Biochemist: The target is a DUF6883 domain-containing protein from Betaproteobacteria: MLLPNIERASIDVTKLTGYVLNSTHPEGRHKARVFLSALGVTAADGEWLANTILSSLWKSDALLQNDTNWGAIYRVDMEVVRGHRCAKVRTGWLCTDEMAKLVTCFVIGECNETT

The starting binder is a nanobody: QVQLVETGGGLVQPGGSLRLSCTASGFTISNYYMYWVRQAPGKGLEWLSGIEGGSGDISYARSVKGRFTISRDNAKNTLYLQMNSLQPDDTAVYFCVKVSFGYRRHTSSYYWGQGTQVTVSS

Co-folded model of the target and the binder:
């Protein structure tokens, strides 16, 4: 099933560049290291990564993970390709009545395809 | 000032063909992910086809593969959807969609055209 409110999905790119792609963030640096090694993606690529995730949402299943006071948390796992590299990326989404917002993003493995 | 203007919708008989156009202004379509999405009366959104900006890689939903063809003319900054073998269940509003980045709030999201109506009826 598609992400609820997929048509209103949005990504705050500063959460990518400031955290998951930020090589100096106390917690996010571990995610940033894997993005770099798996895909060659750095903080400079934040817009590219956000746009790629938004593209891939339409081709990926969304799985309800949890309910919160602010909305439902959905997981969407997707394949991300850059050049000859491919990685499986896990994305987490907070879905409300009106919108869907990215709340987490990290590499969980390599694709099944050879580079 | 980003704009997407869909044209080419209308009334067509079953088995007929239409070509939809989406003319873009304020950006170069070959640099962005561009889609066709439709909404039938009383139904949810259905993604139909997309073309990746840089690579030009094309994909189709199973429901339209073999009948619909996405293309673009970069000189005219226009996206197309050629629709063949149309049936009544293809009746919908058809939208052109761009993945956008807002520099003011640093947010990526979708930008939607106003849509064009396609009606397939005898």
């Amino acid at each position: 099933m598609l992400l609820p409110n997929i048509e209103r999905a949005s990504i705050d790119v500063t959460k990518l560049t400031g955290y998951v792609l930020n090589s100096t963030h106390p917690e996010g640096r571990h995610k940033a290291r894997v993005f770099l090694s798996a895909l060659g993606v750095t903080a400079a690529d934040g817009e590219w990564l956000a746009n790629t995730i938004l593209s891939s949402l339409w081709k990926s299943d969304a799985l309800l993970q949890n309910d919160t006071n602010w909305g439902a948390i959905y997981r969407v796992d997707m394949e991300v390709v850059r050049g000859h590299r491919c990685a499986k990326v896990r994305t987490g989404w907070l879905c409300t009545d009106e919108m869907a917002k990215l709340v987490t993003c990290f590499v969980i493995g390599e694709c099944n395809e050879t580079t | 000032q980003v704009q997407l203007v869909e044209t080419g919708g209308g009334l067509v008989q079953p088995g007929g063909s239409l070509r939809l156009s989406c003319t873009a202004s304020g950006f170069t379509i070959s640099n962005y992910y561009m889609y066709w999405v439709r909404q039938a009366p009383g139904k949810g959104l259905e993604w139909l086809s997309g073309i990746e900006g840089g690579s030009g890689d094309i994909s189709y939903a199973r429901s339209v593969k073999g009948r619909f063809t996405i293309s673009r003319d970069n000189a005219k900054n226009t996206l197309y959807l050629q629709m063949n073998s149309l049936q009544p269940d293809d009746t919908a509003v058809y939208f052109c969609v761009k993945v956008s980045f807002g520099y003011r709030r640093h947010t990526s999201s979708y930008y939607w055209g106003q849509g064009t109506q396609v009606t397939v009826s005898s």

Numbering runs sequentially along each chain, with no antibody scheme. Where do the two meet?

Structural biologist: Every structure and effect on binding here is computed rather than measured, reflecting a prediction model's assessment of the interface. The target offers a helical face from Glu47 to Lys59, beside a stretch from Glu7 to Thr14 that includes a short strand. The binder's CDR3 loop spans both, with further contacts from CDR1, CDR2 and the framework. Each variant is ranked against the incumbent, the best design so far.

Biochemist: True or false: with Tyr35Ile, the binder is no longer predicted to bind as well as the starting design.

Structural biologist: True, it is predicted to bind far less well. Tyr35 in CDR1 rests against the target's Ser55 and hydrogen-bonds to its side chain and backbone. Isoleucine cannot make those bonds, which may matter here, but the variant has no reliable pose to inspect.

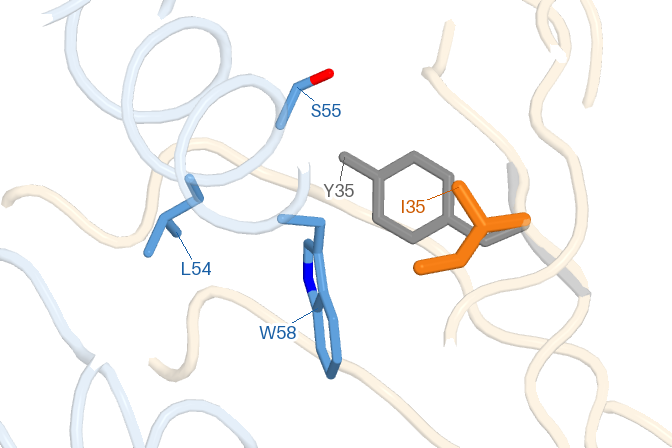
Tyr35Ile is overlaid on the earlier pose, with the old side chain gray, the new one orange, and target Leu54, Ser55 and Trp58 blue. Here and below, any dashes link polar atoms that lie close in one sampled model; the text follows the consensus of the predictions, so the two can differ.

Biochemist: Is it true that Val99Ile would leave binding unaffected?

Structural biologist: No, predicted binding rises, and this becomes the incumbent. Val99 in CDR3 lies against Asn51 and Leu54 on the target helix. Isoleucine keeps both contacts and also reaches Ser55, so its extra carbon probably fills a little spare room.

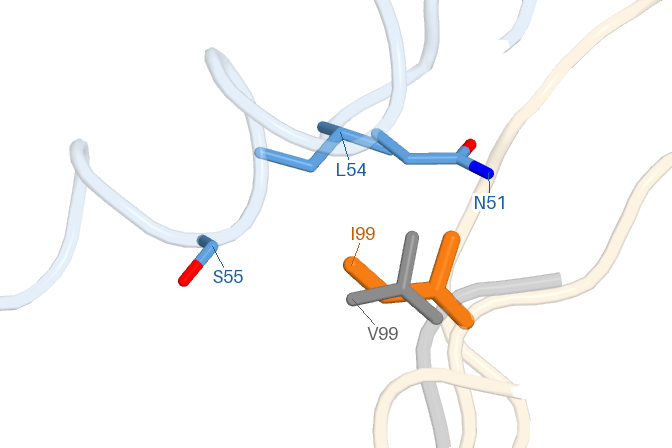
Val99Ile is shown with target Asn51, Leu54 and Ser55.

Biochemist: What's Gly102Asn likely to do to binding?

Structural biologist: Likely enhance it, by the prediction, so it is carried forward. Neither residue at this CDR3 position makes a lasting contact with the target, so the contacts don't explain the gain. Replacing glycine might restrict the loop's flexibility.

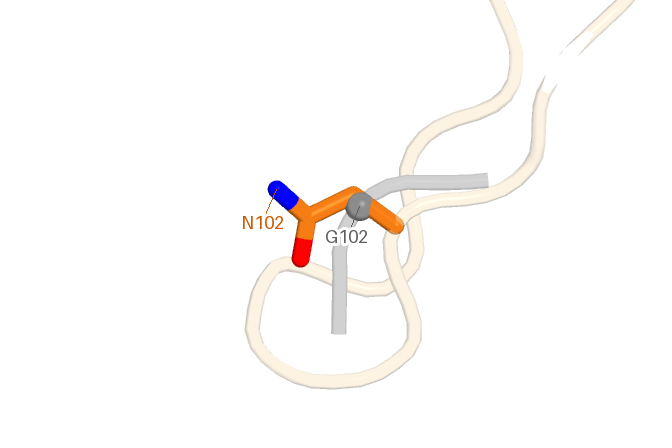
Gly102Asn is shown with no target residue near enough to draw.

Biochemist: Claim: the Tyr110Glu variant is a better predicted binder than the incumbent. Agree or disagree?

Structural biologist: Disagree; it is computed to bind far worse. Tyr110 in CDR3 nestles against the target's Glu7, Leu54 and Trp58, hydrogen-bonding to Trp58 and the Leu54 backbone. The glutamate variant cannot be placed with confidence. A negative charge plausibly suits neither the hydrophobic surface nor the neighboring acid.

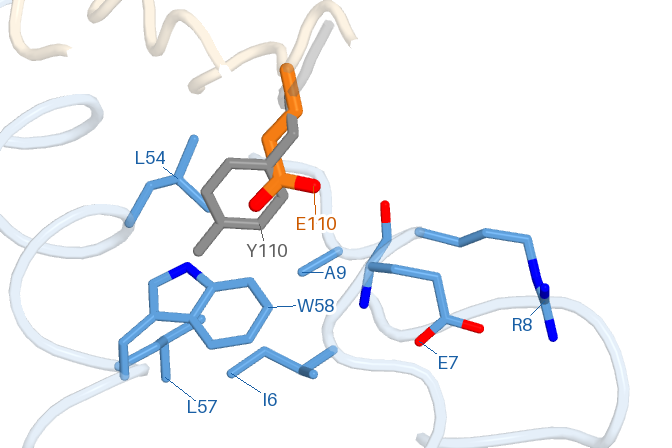
Tyr110Glu is overlaid on the earlier pose near target Glu7, Leu54 and Trp58.

Biochemist: Say what Ser108Leu does to the interaction.

Structural biologist: It loosens the modelled interaction. This CDR3 position keeps its backbone hydrogen bond to the target's Ile11, but trades serine's bond to Asn51 for packing against Val13, Glu47, Ala50 and Asn51. Binder Thr107 gains contact with target Ile11 and Asp12, while binder Phe101 loses target Glu47. The added packing apparently fails to repay the losses.

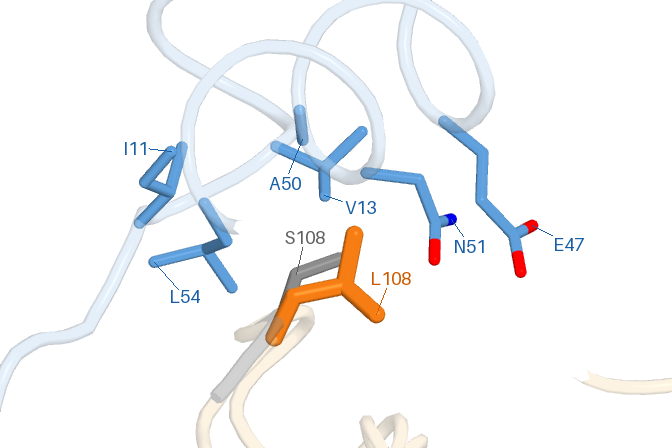
Ser108Leu is shown with target Ile11, Val13, Glu47, Ala50 and Asn51.

Biochemist: True or false: with Ile99Met, predicted binding falls short of the incumbent's.

Structural biologist: True, it is predicted to fall far short. Isoleucine fits against the target's Asn51, Leu54 and Ser55, whereas methionine yields no dependable pose. A longer, more flexible chain may be a poor substitute for a compact, branched one.

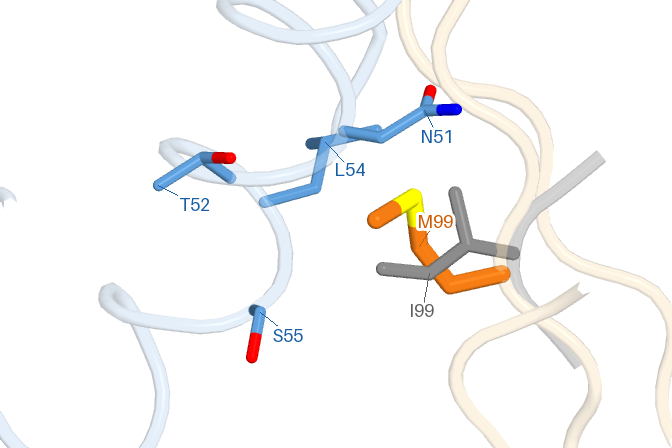
Ile99Met is overlaid on the earlier pose beside target Asn51, Leu54 and Ser55.

Biochemist: Is it true that Tyr110Ala would leave binding unaffected?

Structural biologist: Yes, predicted binding is essentially unaffected, and the incumbent stays. Alanine touches the target's Glu7 and Trp58 but loses Leu54 and tyrosine's hydrogen bonds. However, the binder adopts a different pose, which may compensate, so this doesn't show that tyrosine is dispensable in the original arrangement.

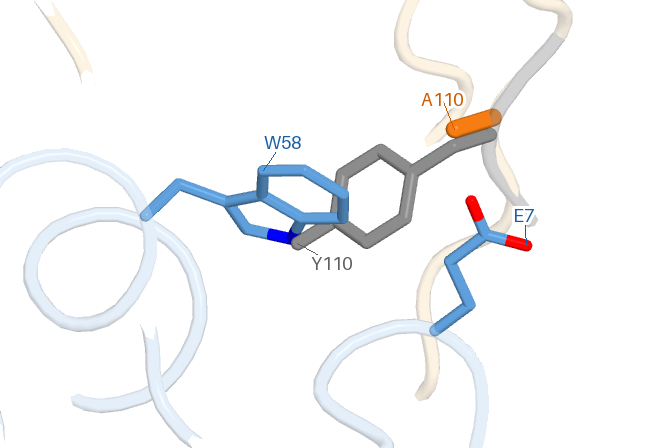
Tyr110Ala is shown with target Glu7 and Trp58, the old binder overlaid on the new pose.

Biochemist: What's Ile99Leu likely to do to binding?

Structural biologist: Likely diminish it, according to the model. Leucine retains the target's Asn51 and Leu54 but loses Ser55. Since leucine and isoleucine are isomers, shape seems to be the issue: branching next to the backbone may fit this helix better.

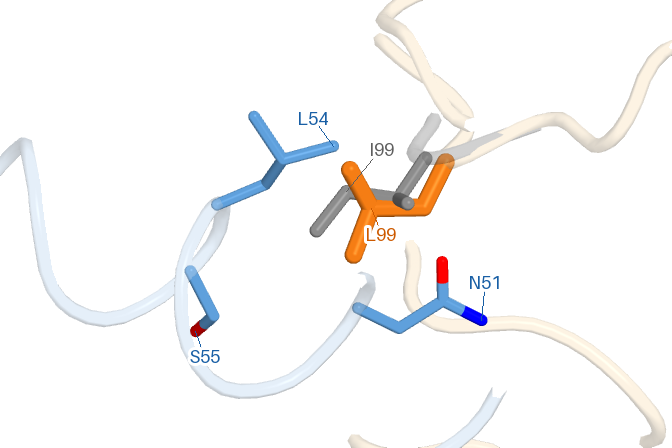
Ile99Leu is shown against target Asn51, Leu54 and Ser55.

Biochemist: Claim: Tyr35Val together with Ser108Gly improves predicted binding. Agree or disagree?

Structural biologist: Disagree; the pair is predicted to bind far worse. In the incumbent, Tyr35 hydrogen-bonds to target Ser55 and leans on Ser55 and Trp58, while Ser108 bonds to target Ile11 and Asn51. Both changes remove a hydroxyl, but no trustworthy pose emerges, and neither can be blamed alone.

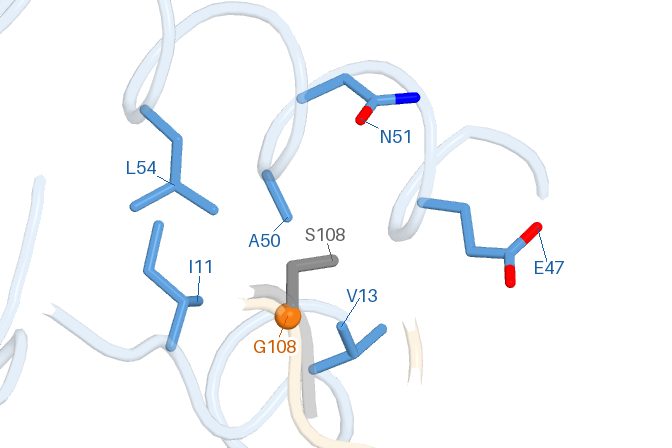
Ser108Gly is shown with target Ile11, Val13 and Asn51.

Biochemist: Say what Tyr110Ile does to the interaction.

Structural biologist: It greatly loosens the predicted interaction. Of tyrosine's target partners, isoleucine keeps only Trp58, without a hydrogen bond, and binder Ile99 loses target Ser55. Hydrophobicity alone seems insufficient at this position.

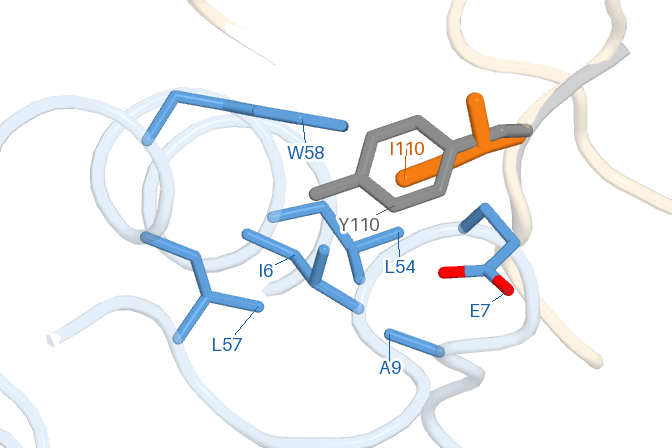
Tyr110Ile is shown with target Glu7, Leu54 and Trp58.

Biochemist: True or false: with Ser109Leu, the binder no longer matches the incumbent's predicted binding.

Structural biologist: False; it is expected to bind about as well, and the incumbent stays. Ser109 in CDR3 sits against Ser10 on the target strand, while leucine only grazes the target's Ala9, Ser10 and Leu54. The larger side chain appears to fit without adding useful packing.

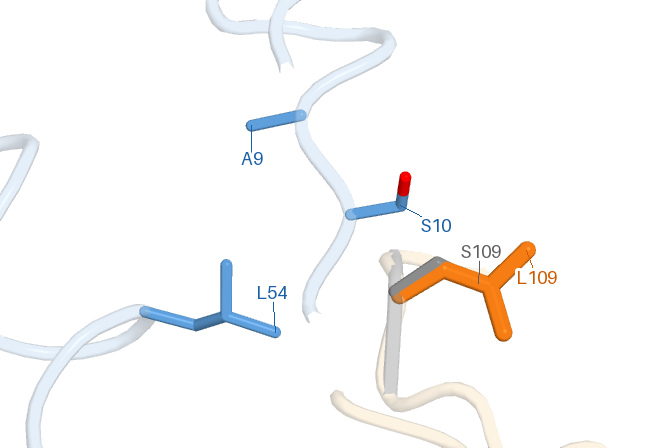
Ser109Leu is shown beside target Ala9, Ser10 and Leu54.

Biochemist: Is it true that Tyr35Ile with Gly53Ala would leave binding unaffected?

Structural biologist: No, computed binding rises, and both changes enter the incumbent. Ile35 gives up the target's Ser55 but stays against Trp58. Binder position 53, in CDR2, has no consistent target contact before or after.

Biochemist: How does that square with the earlier Tyr35Ile trial?

Structural biologist: The contacts don't explain the reversal. This variant also carries Val99Ile and Gly102Asn, so Gly53Ala cannot be singled out. The effect of a change can depend on the sequence around it.

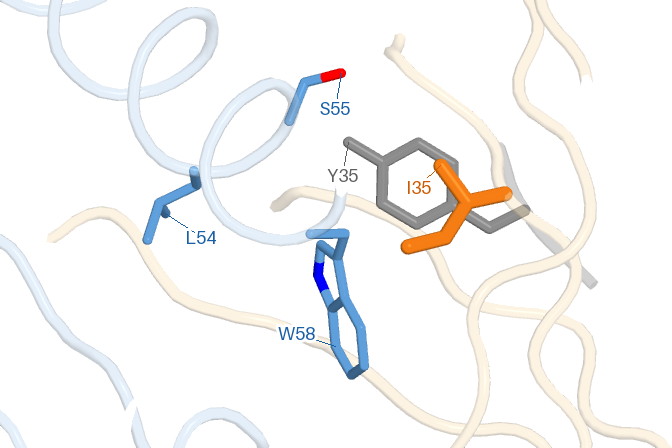
Tyr35Ile is shown with target Leu54, Ser55 and Trp58.

Biochemist: What's Tyr110Trp likely to do to binding?

Structural biologist: Likely diminish it sharply, the prediction says. No convincing pose replaces tyrosine's fit among the target's Glu7, Leu54 and Trp58. Tryptophan is aromatic too, but may be too broad, and it lacks tyrosine's hydrogen-bonding hydroxyl.

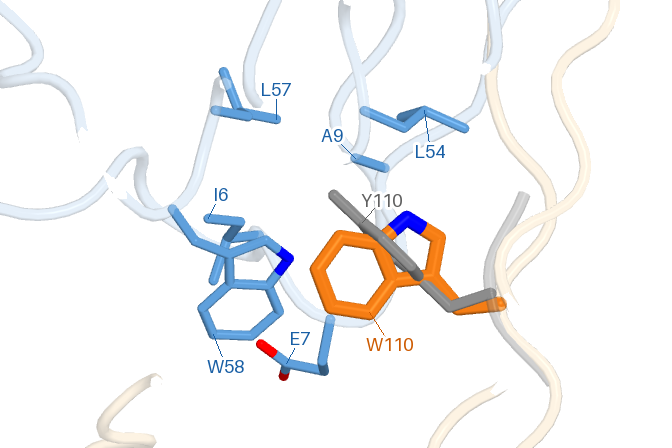
Tyr110Trp is overlaid on the earlier pose among target Glu7, Leu54 and Trp58.

Biochemist: Claim: the Thr107Phe variant is a better predicted binder than the incumbent. Agree or disagree?

Structural biologist: Disagree; its modelled binding is far worse. Thr107 in CDR3 only brushes the target's Ser10, Ile11 and Asp12, and the variant's placement is uncertain. However, the flanking His106 and Ser108 make backbone hydrogen bonds to target Val13 and Ile11, and a bulky ring might disrupt that pairing.

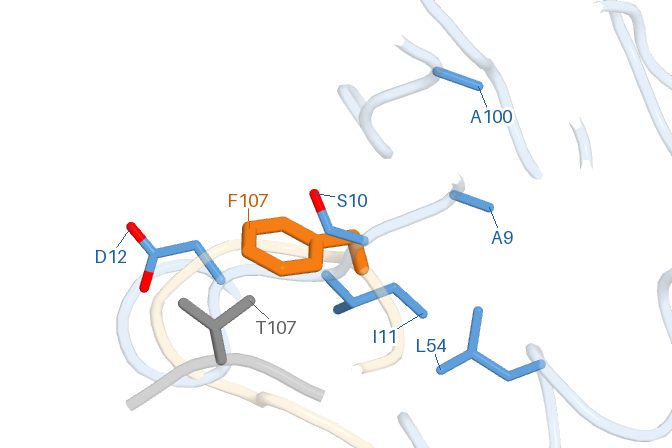
Thr107Phe is overlaid on the earlier pose beside target Ser10, Ile11 and Asp12.

Biochemist: Say what Phe101Tyr plus Ser108Trp does to the interaction.

Structural biologist: The pair is predicted to loosen it greatly. Phe101 in CDR3 normally covers the target's Val13 and Glu47, near where Ser108 bonds to target Ile11 and Asn51. Enlarging both could crowd that space, but there is no reliable pose, and their effects can't be separated.

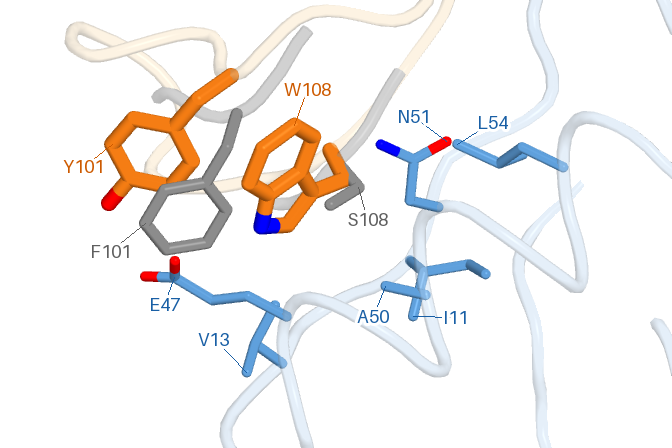
Ser108Trp and Phe101Tyr are shown with target Ile11, Val13, Glu47 and Asn51.

Biochemist: True or false: with Ile99Asn, predicted binding falls short of the incumbent's.

Structural biologist: True, it is expected to bind far less well. Asparagine replaces isoleucine's packing with hydrogen bonds to the target's Ser55 and Asn51 backbone, and binder Leu45 loses target Trp58. Burying an amide means stripping away its water, and the new bonds probably cannot cover both that cost and the lost packing.

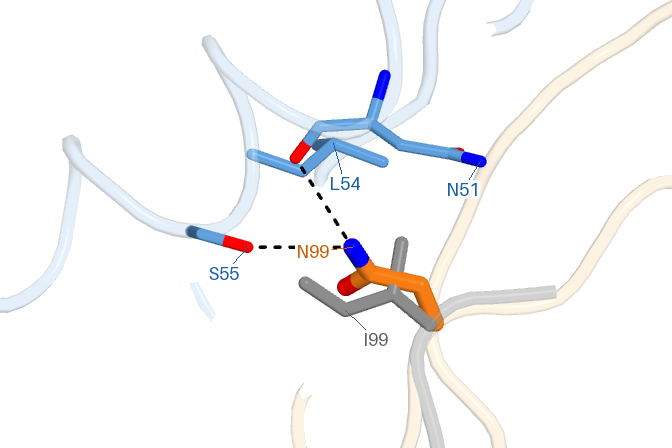
Ile99Asn is shown beside target Asn51, Leu54 and Ser55.

Biochemist: Is it true that Tyr33Phe with Tyr110Met would leave binding unaffected?

Structural biologist: No, predicted binding drops steeply. In CDR1, Phe33 keeps contact with the target's Thr52 and Ser55 and adds Asn51, but loses the hydrogen bond to Thr52. Met110 still touches target Leu54 and Trp58, but loses Glu7 and the hydrogen bonds. Earlier trials make position 110 the suspect, though this one doesn't isolate it.

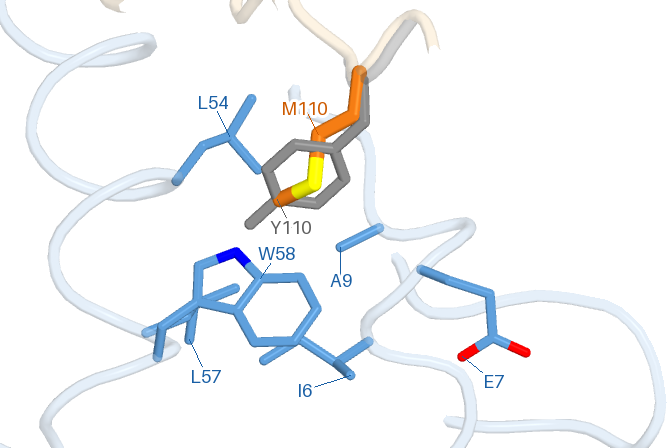
Tyr110Met is shown with target Glu7, Leu54 and Trp58.

Biochemist: What's Tyr110Val likely to do to binding?

Structural biologist: Likely diminish it greatly, by the computation. Valine touches the target's Glu7 and Trp58 without hydrogen bonds, and the binder shifts. Its framework Val37, Leu45 and Trp47 pick up target Leu2, while its Tyr33, Val37 and Leu45 lose target Ser55, Trp58 and Glu7, respectively. This rearrangement apparently fails to compensate.

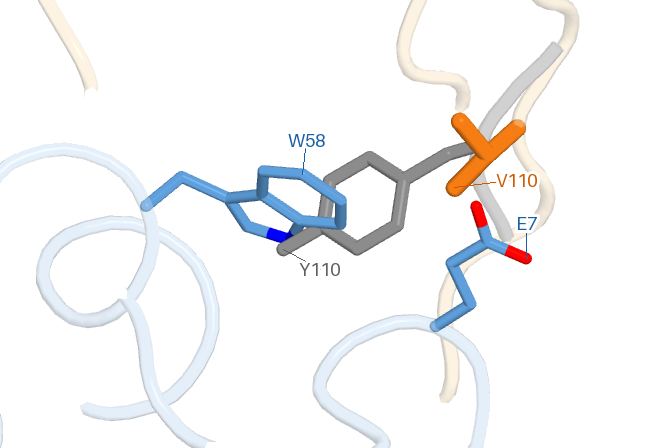
Tyr110Val is shown with target Glu7 and Trp58, the old binder overlaid on the new pose.

Biochemist: Claim: the Tyr33Ser variant is a better predicted binder than the incumbent. Agree or disagree?

Structural biologist: Agree, it is predicted to bind better and becomes the incumbent. Tyr33 lies against the target's Thr52 and Ser55 and hydrogen-bonds to Thr52, whereas serine makes no persistent contact. Those losses don't explain the gain, though a smaller residue might let its neighbors settle more comfortably.

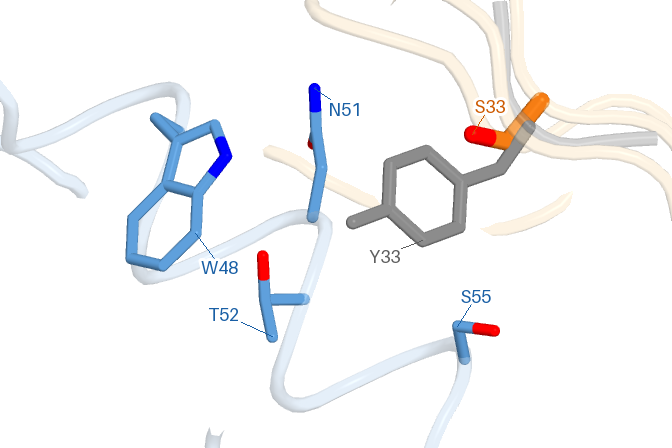
Tyr33Ser is shown near target Trp48, Asn51, Thr52 and Ser55.

Biochemist: Which design ranks best overall?

Structural biologist: The one carrying Tyr33Ser, Tyr35Ile, Gly53Ala, Val99Ile and Gly102Asn: QVQLVETGGGLVQPGGSLRLSCTASGFTISNYSMIWVRQAPGKGLEWLSGIEAGSGDISYARSVKGRFTISRDNAKNTLYLQMNSLQPDDTAVYFCVKISFNYRRHTSSYYWGQGTQVTVSS

It is predicted to bind far better than the start, with a confidently modelled interface.

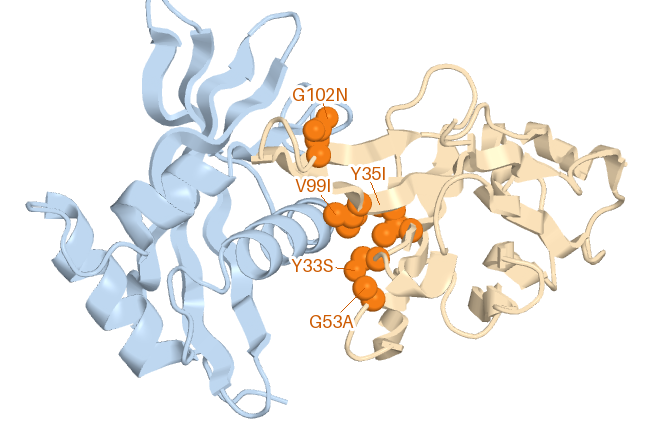
The final complex is shown with the target pale blue, the binder pale orange, and side chains that differ from the start as orange spheres.

Biochemist: So what does this target want from a binder?

Structural biologist: The predictions favor hydrophobic and aromatic side chains around the target's Trp58, supplied by binder Ile35, Val37, Leu45, Trp47, Tyr110 and Trp112. They also favor a CDR3 whose backbone pairs with target Val13 and Ile11 through His106 and Ser108. Binder Phe101 covers target Val13 and Glu47, and binder Ser59 hydrogen-bonds to target Lys59.

On the binder, the clearest predicted preferences are compact, branched isoleucine at 99, small, hydrogen-bonding serine at 108, and tyrosine at 110, where only alanine keeps pace, in a different pose. Serine at 33 and asparagine at 102 help without steady contacts, position 109 tolerates leucine, and isoleucine at 35 depends on its background. The predictions argue against longer or polar residues at 99, added bulk at 107 or 108, and a negative charge or larger hydrophobic substitutes than alanine at 110.